# Designing a minibinder against a Spongiibacter globin

The target is a globin from Spongiibacter, or possibly one domain of it. Its binding site is a mostly helical surface bordered by loops.

Target sequence: MQSPYEMLGEAGIRHLVDRFYQYMDSEARYAEIRAMHAQDLGPVREYFSQYLISWMGGPPVYMESRGSMCITAAHKPLGIQPRHSQQWLDCFADALSDRDDAEQLKQMLMPPLAAITRMLEAKTAKA

Starting binder, 78 residues: MRVEELYEEVKRIIKKHNGDKPQPLLSEEGIEEIKDFLSKLSLEELEELWDYTSDRLSFDMSQFIDILREEIERRRRQ

Predicted structure:
Amino acid sequence: MQSPYEMLGEAGIRHLVDRFYQYMDSEARYAEIRAMHAQDLGPVREYFSQYLISWMGGPPVYMESRGSMCITAAHKPLGIQPRHSQQWLDCFADALSDRDDAEQLKQMLMPPLAAITRMLEAKTAKA
Amino acid sequence: MRVEELYEEVKRIIKKHNGDKPQPLLSEEGIEEIKDFLSKLSLEELEELWDYTSDRLSFDMSQFIDILREEIERRRRQ
């Protein structure tokens, strides 16, 4: 099985992130999580692209840029609830749905992404 | 045992069952070996491993982090 980085490449991952934030900006059902982000999405678009490249098995660009793979500190003040996680996951699924290989990618990526959201819920719930 | 050594052992178990290519899910045998390994750790060791792993997630460690979270929660409920 190819890694998700091998399937998507850097350009594919960056496009996916662009689509993800386009859906988050445009769909009323994502307004709550959109409001948790800064008005200018430029920085987070870049950080999330780097995170996904590294997380999916590509070059360690997030660690090189941020000094750590840790994302907990950035999420701690947000108080991530299950409804936020579900909106986030649905938005990511929308971004994947634009592709011809969407069903394969959803099967590969959605379970591990859900695990990250559960980790963040757990780490931010009782802080 | 130091938390770095615990983390490397988890990676060895995952690689043993999934090979060199990252995969989203462990086999049933992989899950059983991971659960057996975790069963031998104290709650303090589990919590240290949780923090250490959470700070350095990769695609192929994501199911593990979920299994570890469930075990910690189970131990805390006792």
């Amino acid at each position: 099985m190819q890694s998700p980085y091998e399937m998507l490449g850097e350009a594919g991952i960056r496009h996916l992130v662009d689509r993800f934030y386009q859906y988050m900006d445009s769909e009323a059902r994502y307004a709550e999580i959109r409001a948790m982000h800064a008005q200018d999405l430029g920085p987070v678009r870049e950080y999330f692209s780097q995170y996904l490249i590294s997380w999916m098995g590509g070059p360690p660009v997030y660690m090189e840029s941020r000094g750590s793979m840790c994302i907990t500190a950035a999420h701690k003040p947000l108080g991530i609830q299950p409804r936020h996680s579900q909106q986030w996951l649905d938005c990511f699924a929308d971004a994947l749905s634009d592709r011809d290989d969407a069903e394969q990618l959803k099967q590969m990526l959605m379970p591990p992404l859900a695990a990250i959201t559960r980790m963040l819920e757990a780490k931010t719930a009782k802080a | 045992m130091r938390v770095e050594e615990l983390y490397e052992e988890v990676k060895r178990i995952i690689k043993k069952h999934n090979g060199d290519k990252p995969q989203p899910l462990l086999s049933e045998e992989g899950i059983e070996e991971i659960k057996d390994f975790l069963s031998k750790l104290s709650l303090e060791e589990l919590e240290e491993l949780w923090d250490y792993t959470s700070d350095r997630l990769s695609f192929d460690m994501s199911q593990f982090i979920d299994i570890l979270r469930e075990e910690i929660e189970r131990r805390r409920r006792q």

On the target, the site includes W55, a largely nonpolar stretch from M108 to M119, the positively charged R118 and K123, the N-terminus and the S68 to C70 loop. Every structure and outcome here is computed, and none comes from a measurement. Each round alters the incumbent, the best design so far, and is compared with it.

## Round 1: E70K

What does E70K, a charge reversal in binder helix 4, do?

The modelled interaction stays about the same, and the starting design remains the incumbent. Neither glutamate nor lysine makes steady contact with the target, which probably explains why the charge matters so little.

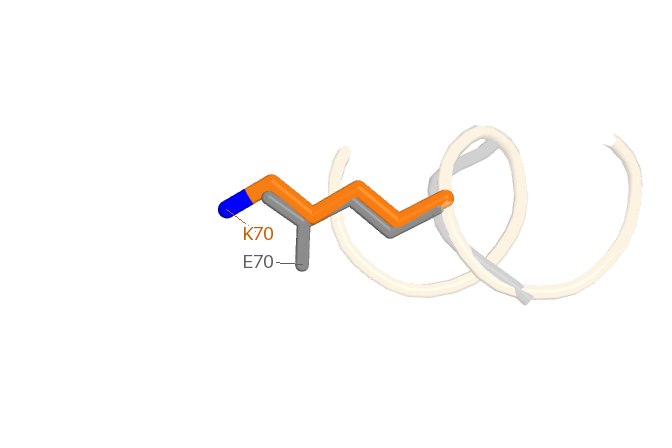
E70K, with the old side chain gray and the new one orange; target residues, blue in other close-ups, are too distant to be drawn. Dashes in these pictures mark polar contacts in a single prediction; the discussion ignores those that don't recur across predictions.

## Round 2: D66Y

How does the binder fare with D66Y, also in helix 4?

Its modelled interaction gets much weaker, so aspartate stays. D66 rests against target A115 and forms a salt bridge with target R118. Tyrosine is neutral and much bulkier, so lost charge pairing or crowding may be responsible, but the variant cannot be placed reliably enough to tell.

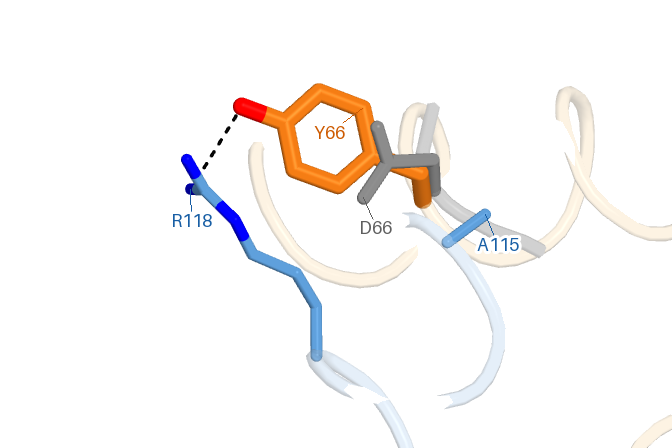
D66Y beside target A115 and R118.

## Round 3: W50F

What follows when W50F puts a smaller aromatic ring in helix 3?

The modelled interaction gets stronger, and this design becomes the incumbent. Like tryptophan, phenylalanine lies against target M119 and K123. Elsewhere, binder L25 gains contact with target P111, while binder D51 loses its salt bridge to target K123. The smaller ring may let the binder settle differently while covering the same patch.

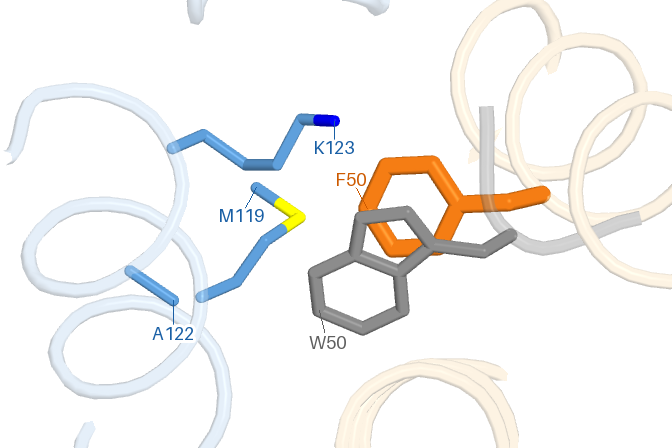
W50F with target M119, A122 and K123.

## Round 4: L25E

What is the effect of L25E, which puts a charge in a binder loop?

It weakens the modelled interaction and is dropped. Leucine sits against target P111, whereas glutamate only grazes it. A proline ring offers nonpolar surface and no partner for a charge, so leucine is plausibly the better match.

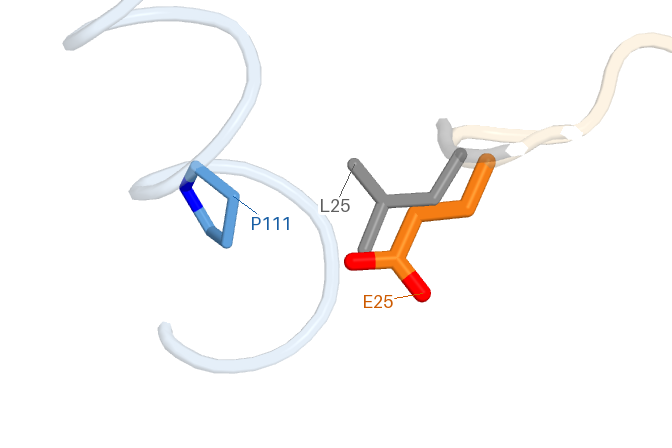
L25E next to target P111.

## Round 5: L25Q

And L25Q, polar but uncharged, at the same position?

Again the modelled interaction is weaker, and leucine stays. Glutamine has no lasting contact with the target. Together with the previous round, this points to the lost nonpolar contact with target P111, more than to negative charge, as the likely cost.

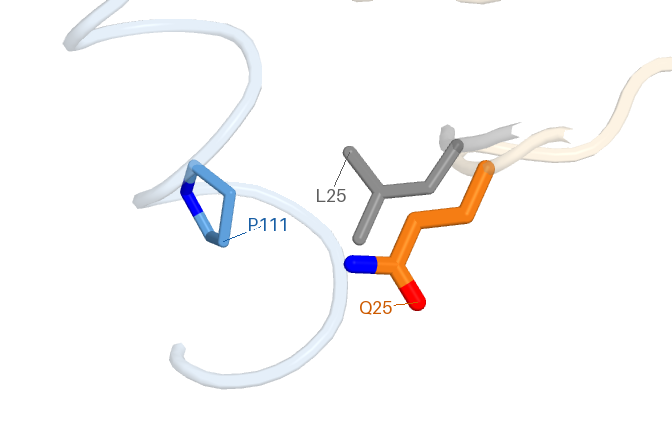
L25Q next to target P111.

## Round 6: P22L

What happens when P22L replaces a proline in that loop?

The result is a weaker modelled interaction, so proline is retained. Leucine reaches target S3, which proline only brushes, but binder P24 loses target M108 and binder L25 loses target P111. Proline restricts the backbone and may hold the loop in a shape that serves these neighbours.

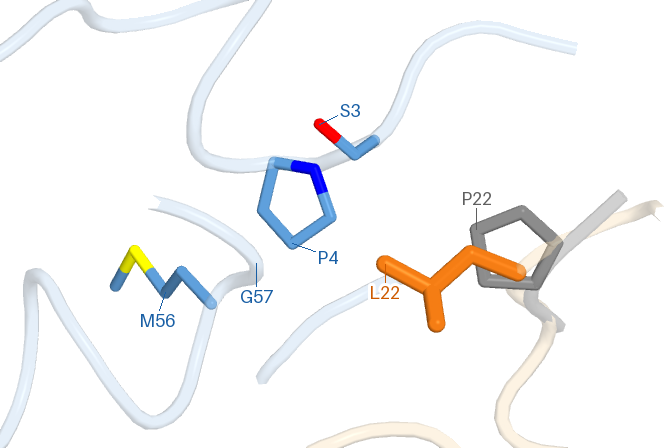
P22L with target S3, P4, M56 and G57.

## Round 7: F50I

How does F50I, trading a ring for a branched side chain, turn out?

The modelled interaction weakens sharply, and F50 stays. Phenylalanine covers target M119 and K123; isoleucine loses the methionine and scarcely reaches the lysine. Being hydrophobic seems insufficient here, since tryptophan and phenylalanine both supply a reach and a flat face that isoleucine lacks.

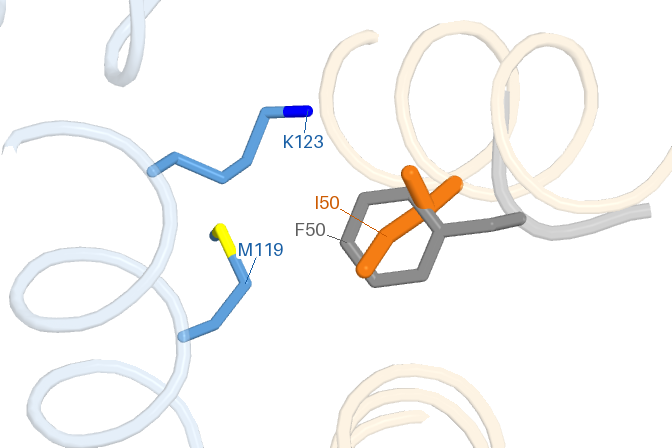
F50I beside target M119 and K123.

## Round 8: D55N

What comes of D55N, which removes a charge from helix 3?

The modelled interaction is essentially unchanged, and the incumbent stands. Both residues hydrogen-bond to target S68 and make a backbone hydrogen bond with target M69. Neither bond needs a negative charge, which probably lets the similarly shaped amide substitute.

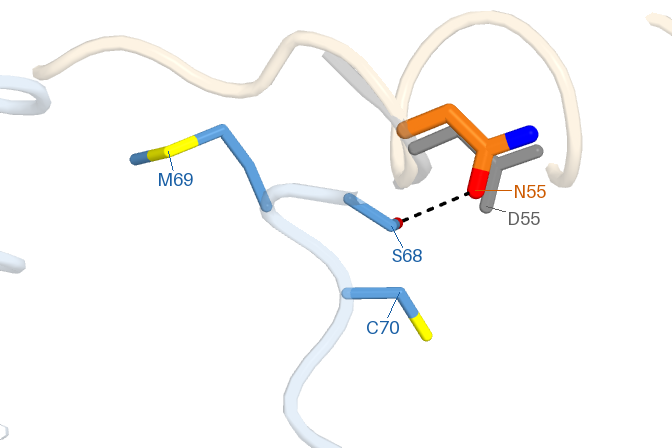
D55N with target S68, M69 and C70.

## Round 9: S58T

What does S58T do in the loop before helix 4?

It leaves the modelled interaction about level and is not adopted. Serine only skims target W55, and threonine only skims target S54 and W55. The added methyl group apparently finds little to rest against.

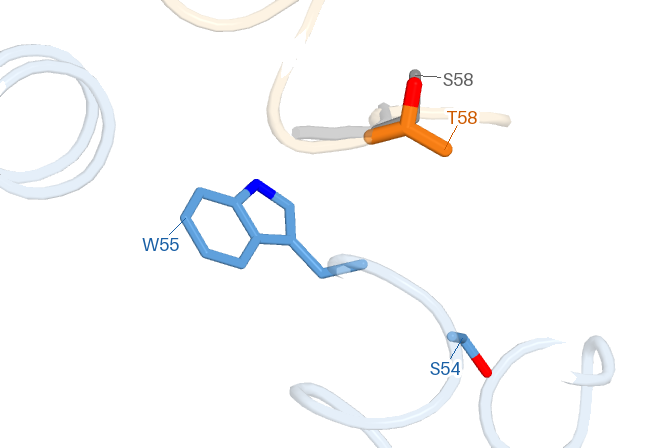
S58T near target S54 and W55.

## Round 10: L25Q, S58F and R69Y

How do the loop changes L25Q and S58F fare together with R69Y in helix 4?

The modelled interaction gets weaker, and none is kept. Binder F58 gains contact with target S54, M63 and M69, but Q25 loses target P111. Binder Y69 keeps target A122 while leaving target R118, and binder S62 loses its hydrogen bond to target W55. L25Q alone is already unfavorable in this incumbent, so the effects of the other two remain unclear.

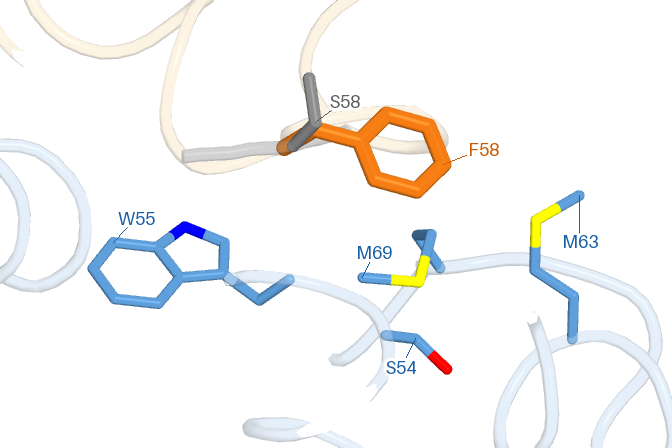
S58F among target S54, W55, M63 and M69.

## Round 11: F59R

What happens when F59R puts arginine at the start of helix 4?

The modelled interaction becomes far weaker, and the change is discarded. Phenylalanine nestles among target P4, W55, M56 and M108, with a backbone hydrogen bond to W55. Arginine still touches target W55 but bonds to the backbone of target S54 and G58, and the binder shifts, pulling its L57 off target I116. This nonpolar patch probably accommodates a charge poorly.

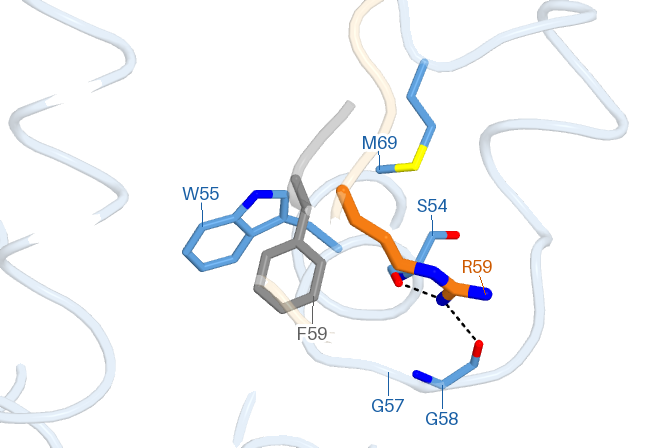
F59R, with the old binder laid onto the new pose, near target S54, W55, G57, G58 and M69.

## Round 12: S58D

What about S58D, an acidic residue in the adjoining loop?

A much weaker modelled interaction results, so serine stays. Both side chains only brush target W55, and their direct contacts do not explain the size of the effect. Elsewhere, binder L25 loses target P111, while binder D51 and S54 engage target K123, hinting at a broader readjustment.

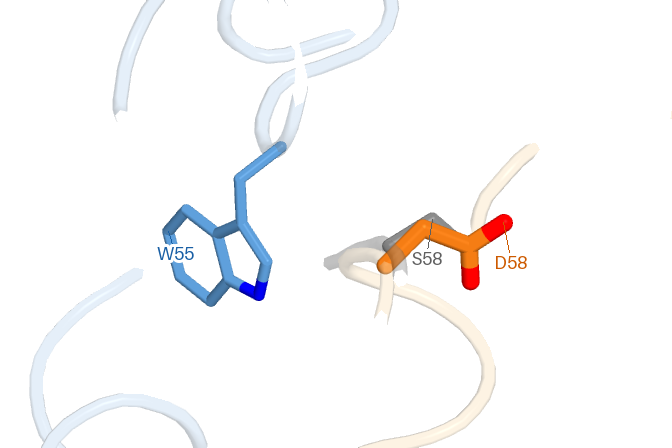
S58D near target W55.

## Round 13: S62T

How does S62T, adding a methyl group in helix 4, affect the design?

It strengthens the modelled interaction and joins W50F in the incumbent. Threonine keeps serine's hydrogen bond to target W55 and its contact with target P112, and also reaches target I116. Extra nonpolar contact with the hydroxyl preserved is the likely benefit, even though some other contacts loosen, including that of binder L25 with target P111.

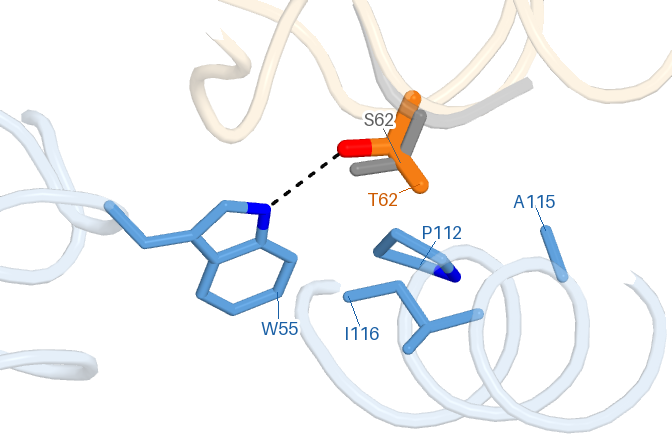
S62T with target W55, P112, A115 and I116.

## Round 14: D66N

What does D66N, an acid-to-amide swap in helix 4, do?

The modelled interaction gets much weaker, and D66 is retained. Asparagine still rests on target A115 but cannot form the salt bridge to target R118; binder F59 also loses target L109 and P112. Because the shape hardly changes, charge appears to be what matters, consistent with the D66Y result.

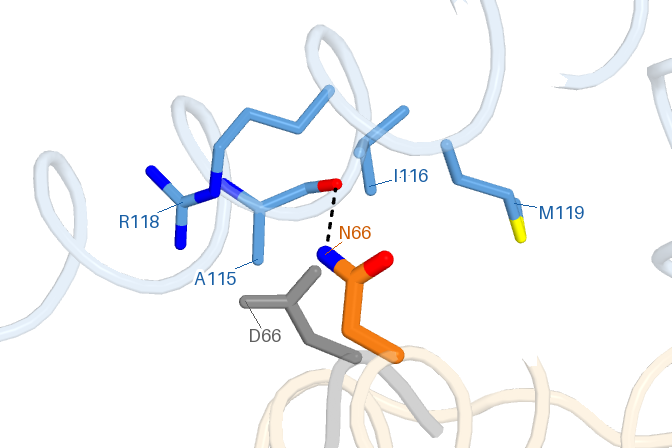
D66N with target A115, I116, R118 and M119.

## Round 15: L25Q

How does L25Q fare now that the incumbent carries T62?

This time the modelled interaction holds about steady, and the incumbent keeps leucine. Here L25 only grazes target P111, so glutamine, with no steady contact, presumably has little to forfeit. The cost of a change can depend on the design around it.

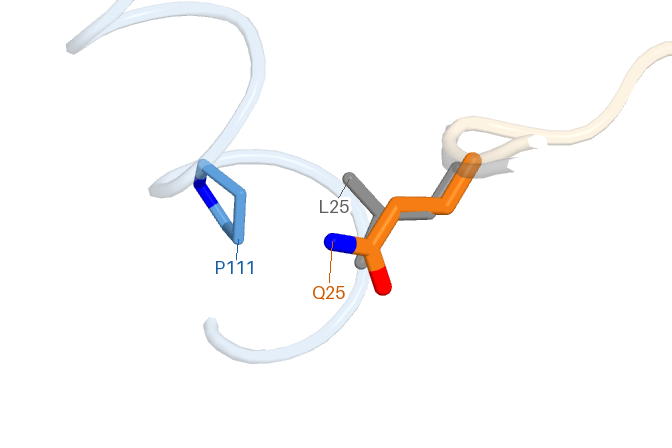
L25Q beside target P111.

## Round 16: N18A, E32K and F59Y

What results from combining N18A in helix 1, E32K in helix 2 and F59Y in helix 4?

The modelled interaction grows stronger, and all three pass into the incumbent. Tyrosine preserves phenylalanine's contacts with target P4, W55, M108, L109 and P112, and adds a hydrogen bond to the backbone of target M108. Binder positions 18 and 32 have no steady target contact before or after. F59Y is thus the most plausible contributor, though no variant isolates it.

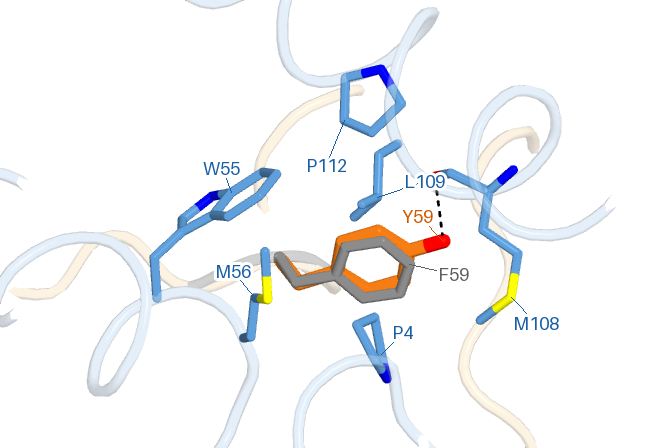
F59Y among target P4, W55, M56, M108, L109 and P112.

## Round 17: T62Y

What happens when T62Y brings a large ring to this helix 4 position?

The modelled interaction weakens greatly, so threonine stays. Tyrosine touches target P111 and P112 but gives up the hydrogen bond to target W55 and the contact with target I116. Binder P24 and L25 also lose their target contacts, suggesting that the ring is too large for the space.

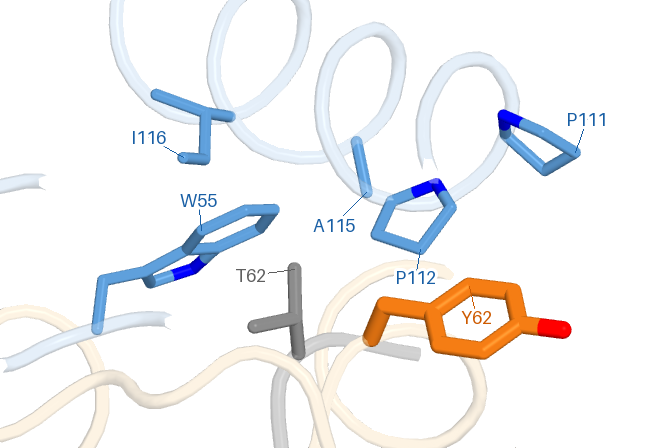
T62Y with target W55, P111, P112, A115 and I116.

## Round 18: T62S

And T62S, which restores the original serine?

This too makes the modelled interaction much weaker and is rejected. Serine keeps the hydrogen bond to target W55 and still touches target P112, but loses threonine's snug fit against target W55 and I116. The reversal supports the inference that the methyl group fills useful space.

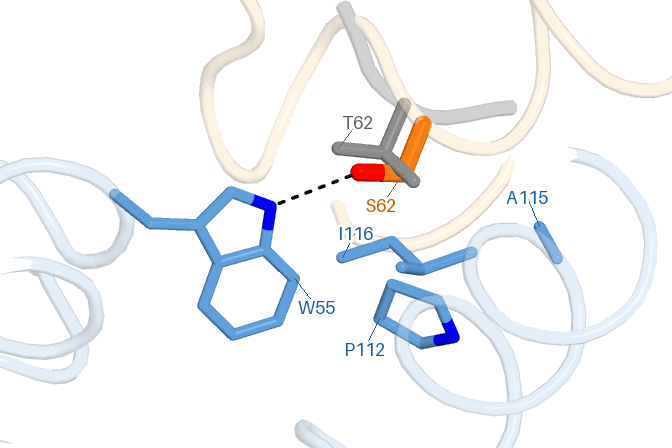
T62S with target W55, P112, A115 and I116.

## Round 19: P24I, S58M and R69D

What is the joint effect of P24I and S58M in the loops and R69D in helix 4?

The modelled interaction is far weaker, and the incumbent stands. Binder D69 replaces arginine's like-charge approach to target R118 with a salt bridge to target K123, and binder M58 meets target G57. However, binder I24 loses target P112 and only skims target M108, while binder Y59 loses both its contact and its hydrogen bond with M108. Those losses may outweigh the new charge pair, but no single change can be blamed.

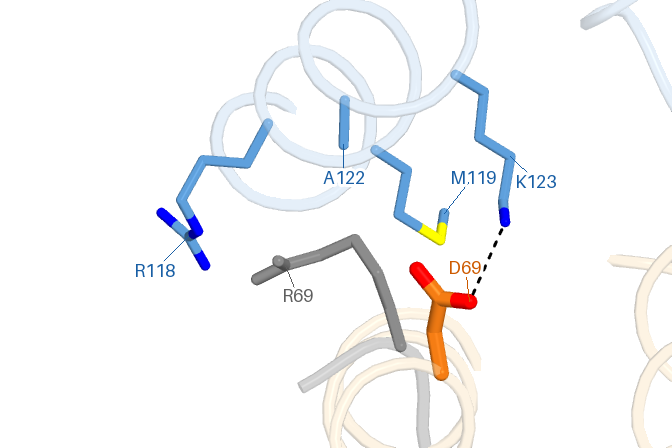
R69D with target R118, M119, A122 and K123.

## What this target wants from a binder

The best design overall comes from round 16 and carries N18A, E32K, W50F, F59Y and S62T. Its modelled interaction is much stronger than the starting design's, and its interface is predicted with confidence.

Final sequence: MRVEELYEEVKRIIKKHAGDKPQPLLSEEGIKEIKDFLSKLSLEELEELFDYTSDRLSYDMTQFIDILREEIERRRRQ

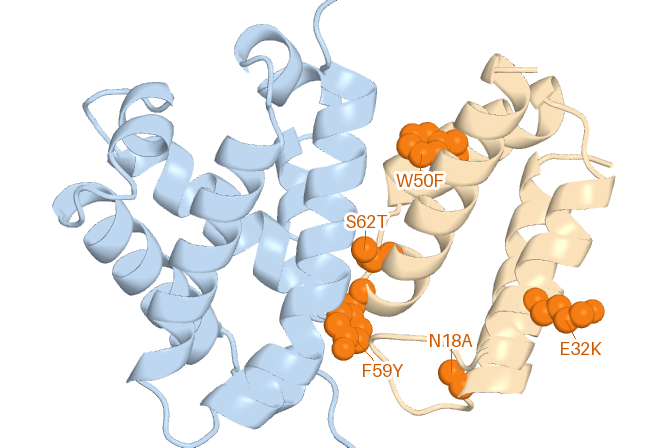
The whole final complex, with the target pale blue, the binder pale orange and side chains that differ from the start as orange spheres.

The predictions favor an interface carried by binder positions 50, 59, 62 and 66. Position 50 suits an aromatic ring against target M119 and K123, with phenylalanine the best of those tried. Position 59 suits another in the patch around target W55 and M108, where tyrosine can add a hydrogen bond. Position 62 favors threonine, which both bonds to target W55 and reaches target I116. Position 66 favors aspartate opposite target R118. In the binder's loop, P22 is worth keeping, as is L25 wherever it rests on target P111.

The predictions disfavor isoleucine at binder position 50, aspartate at 58, arginine at 59, serine or tyrosine at 62, and loss of the charge at 66. They also caution against judging a design by one new contact: the salt bridge from binder D51 to target K123 returns in many variants whose modelled interaction is weaker, often as nonpolar contacts elsewhere are lost.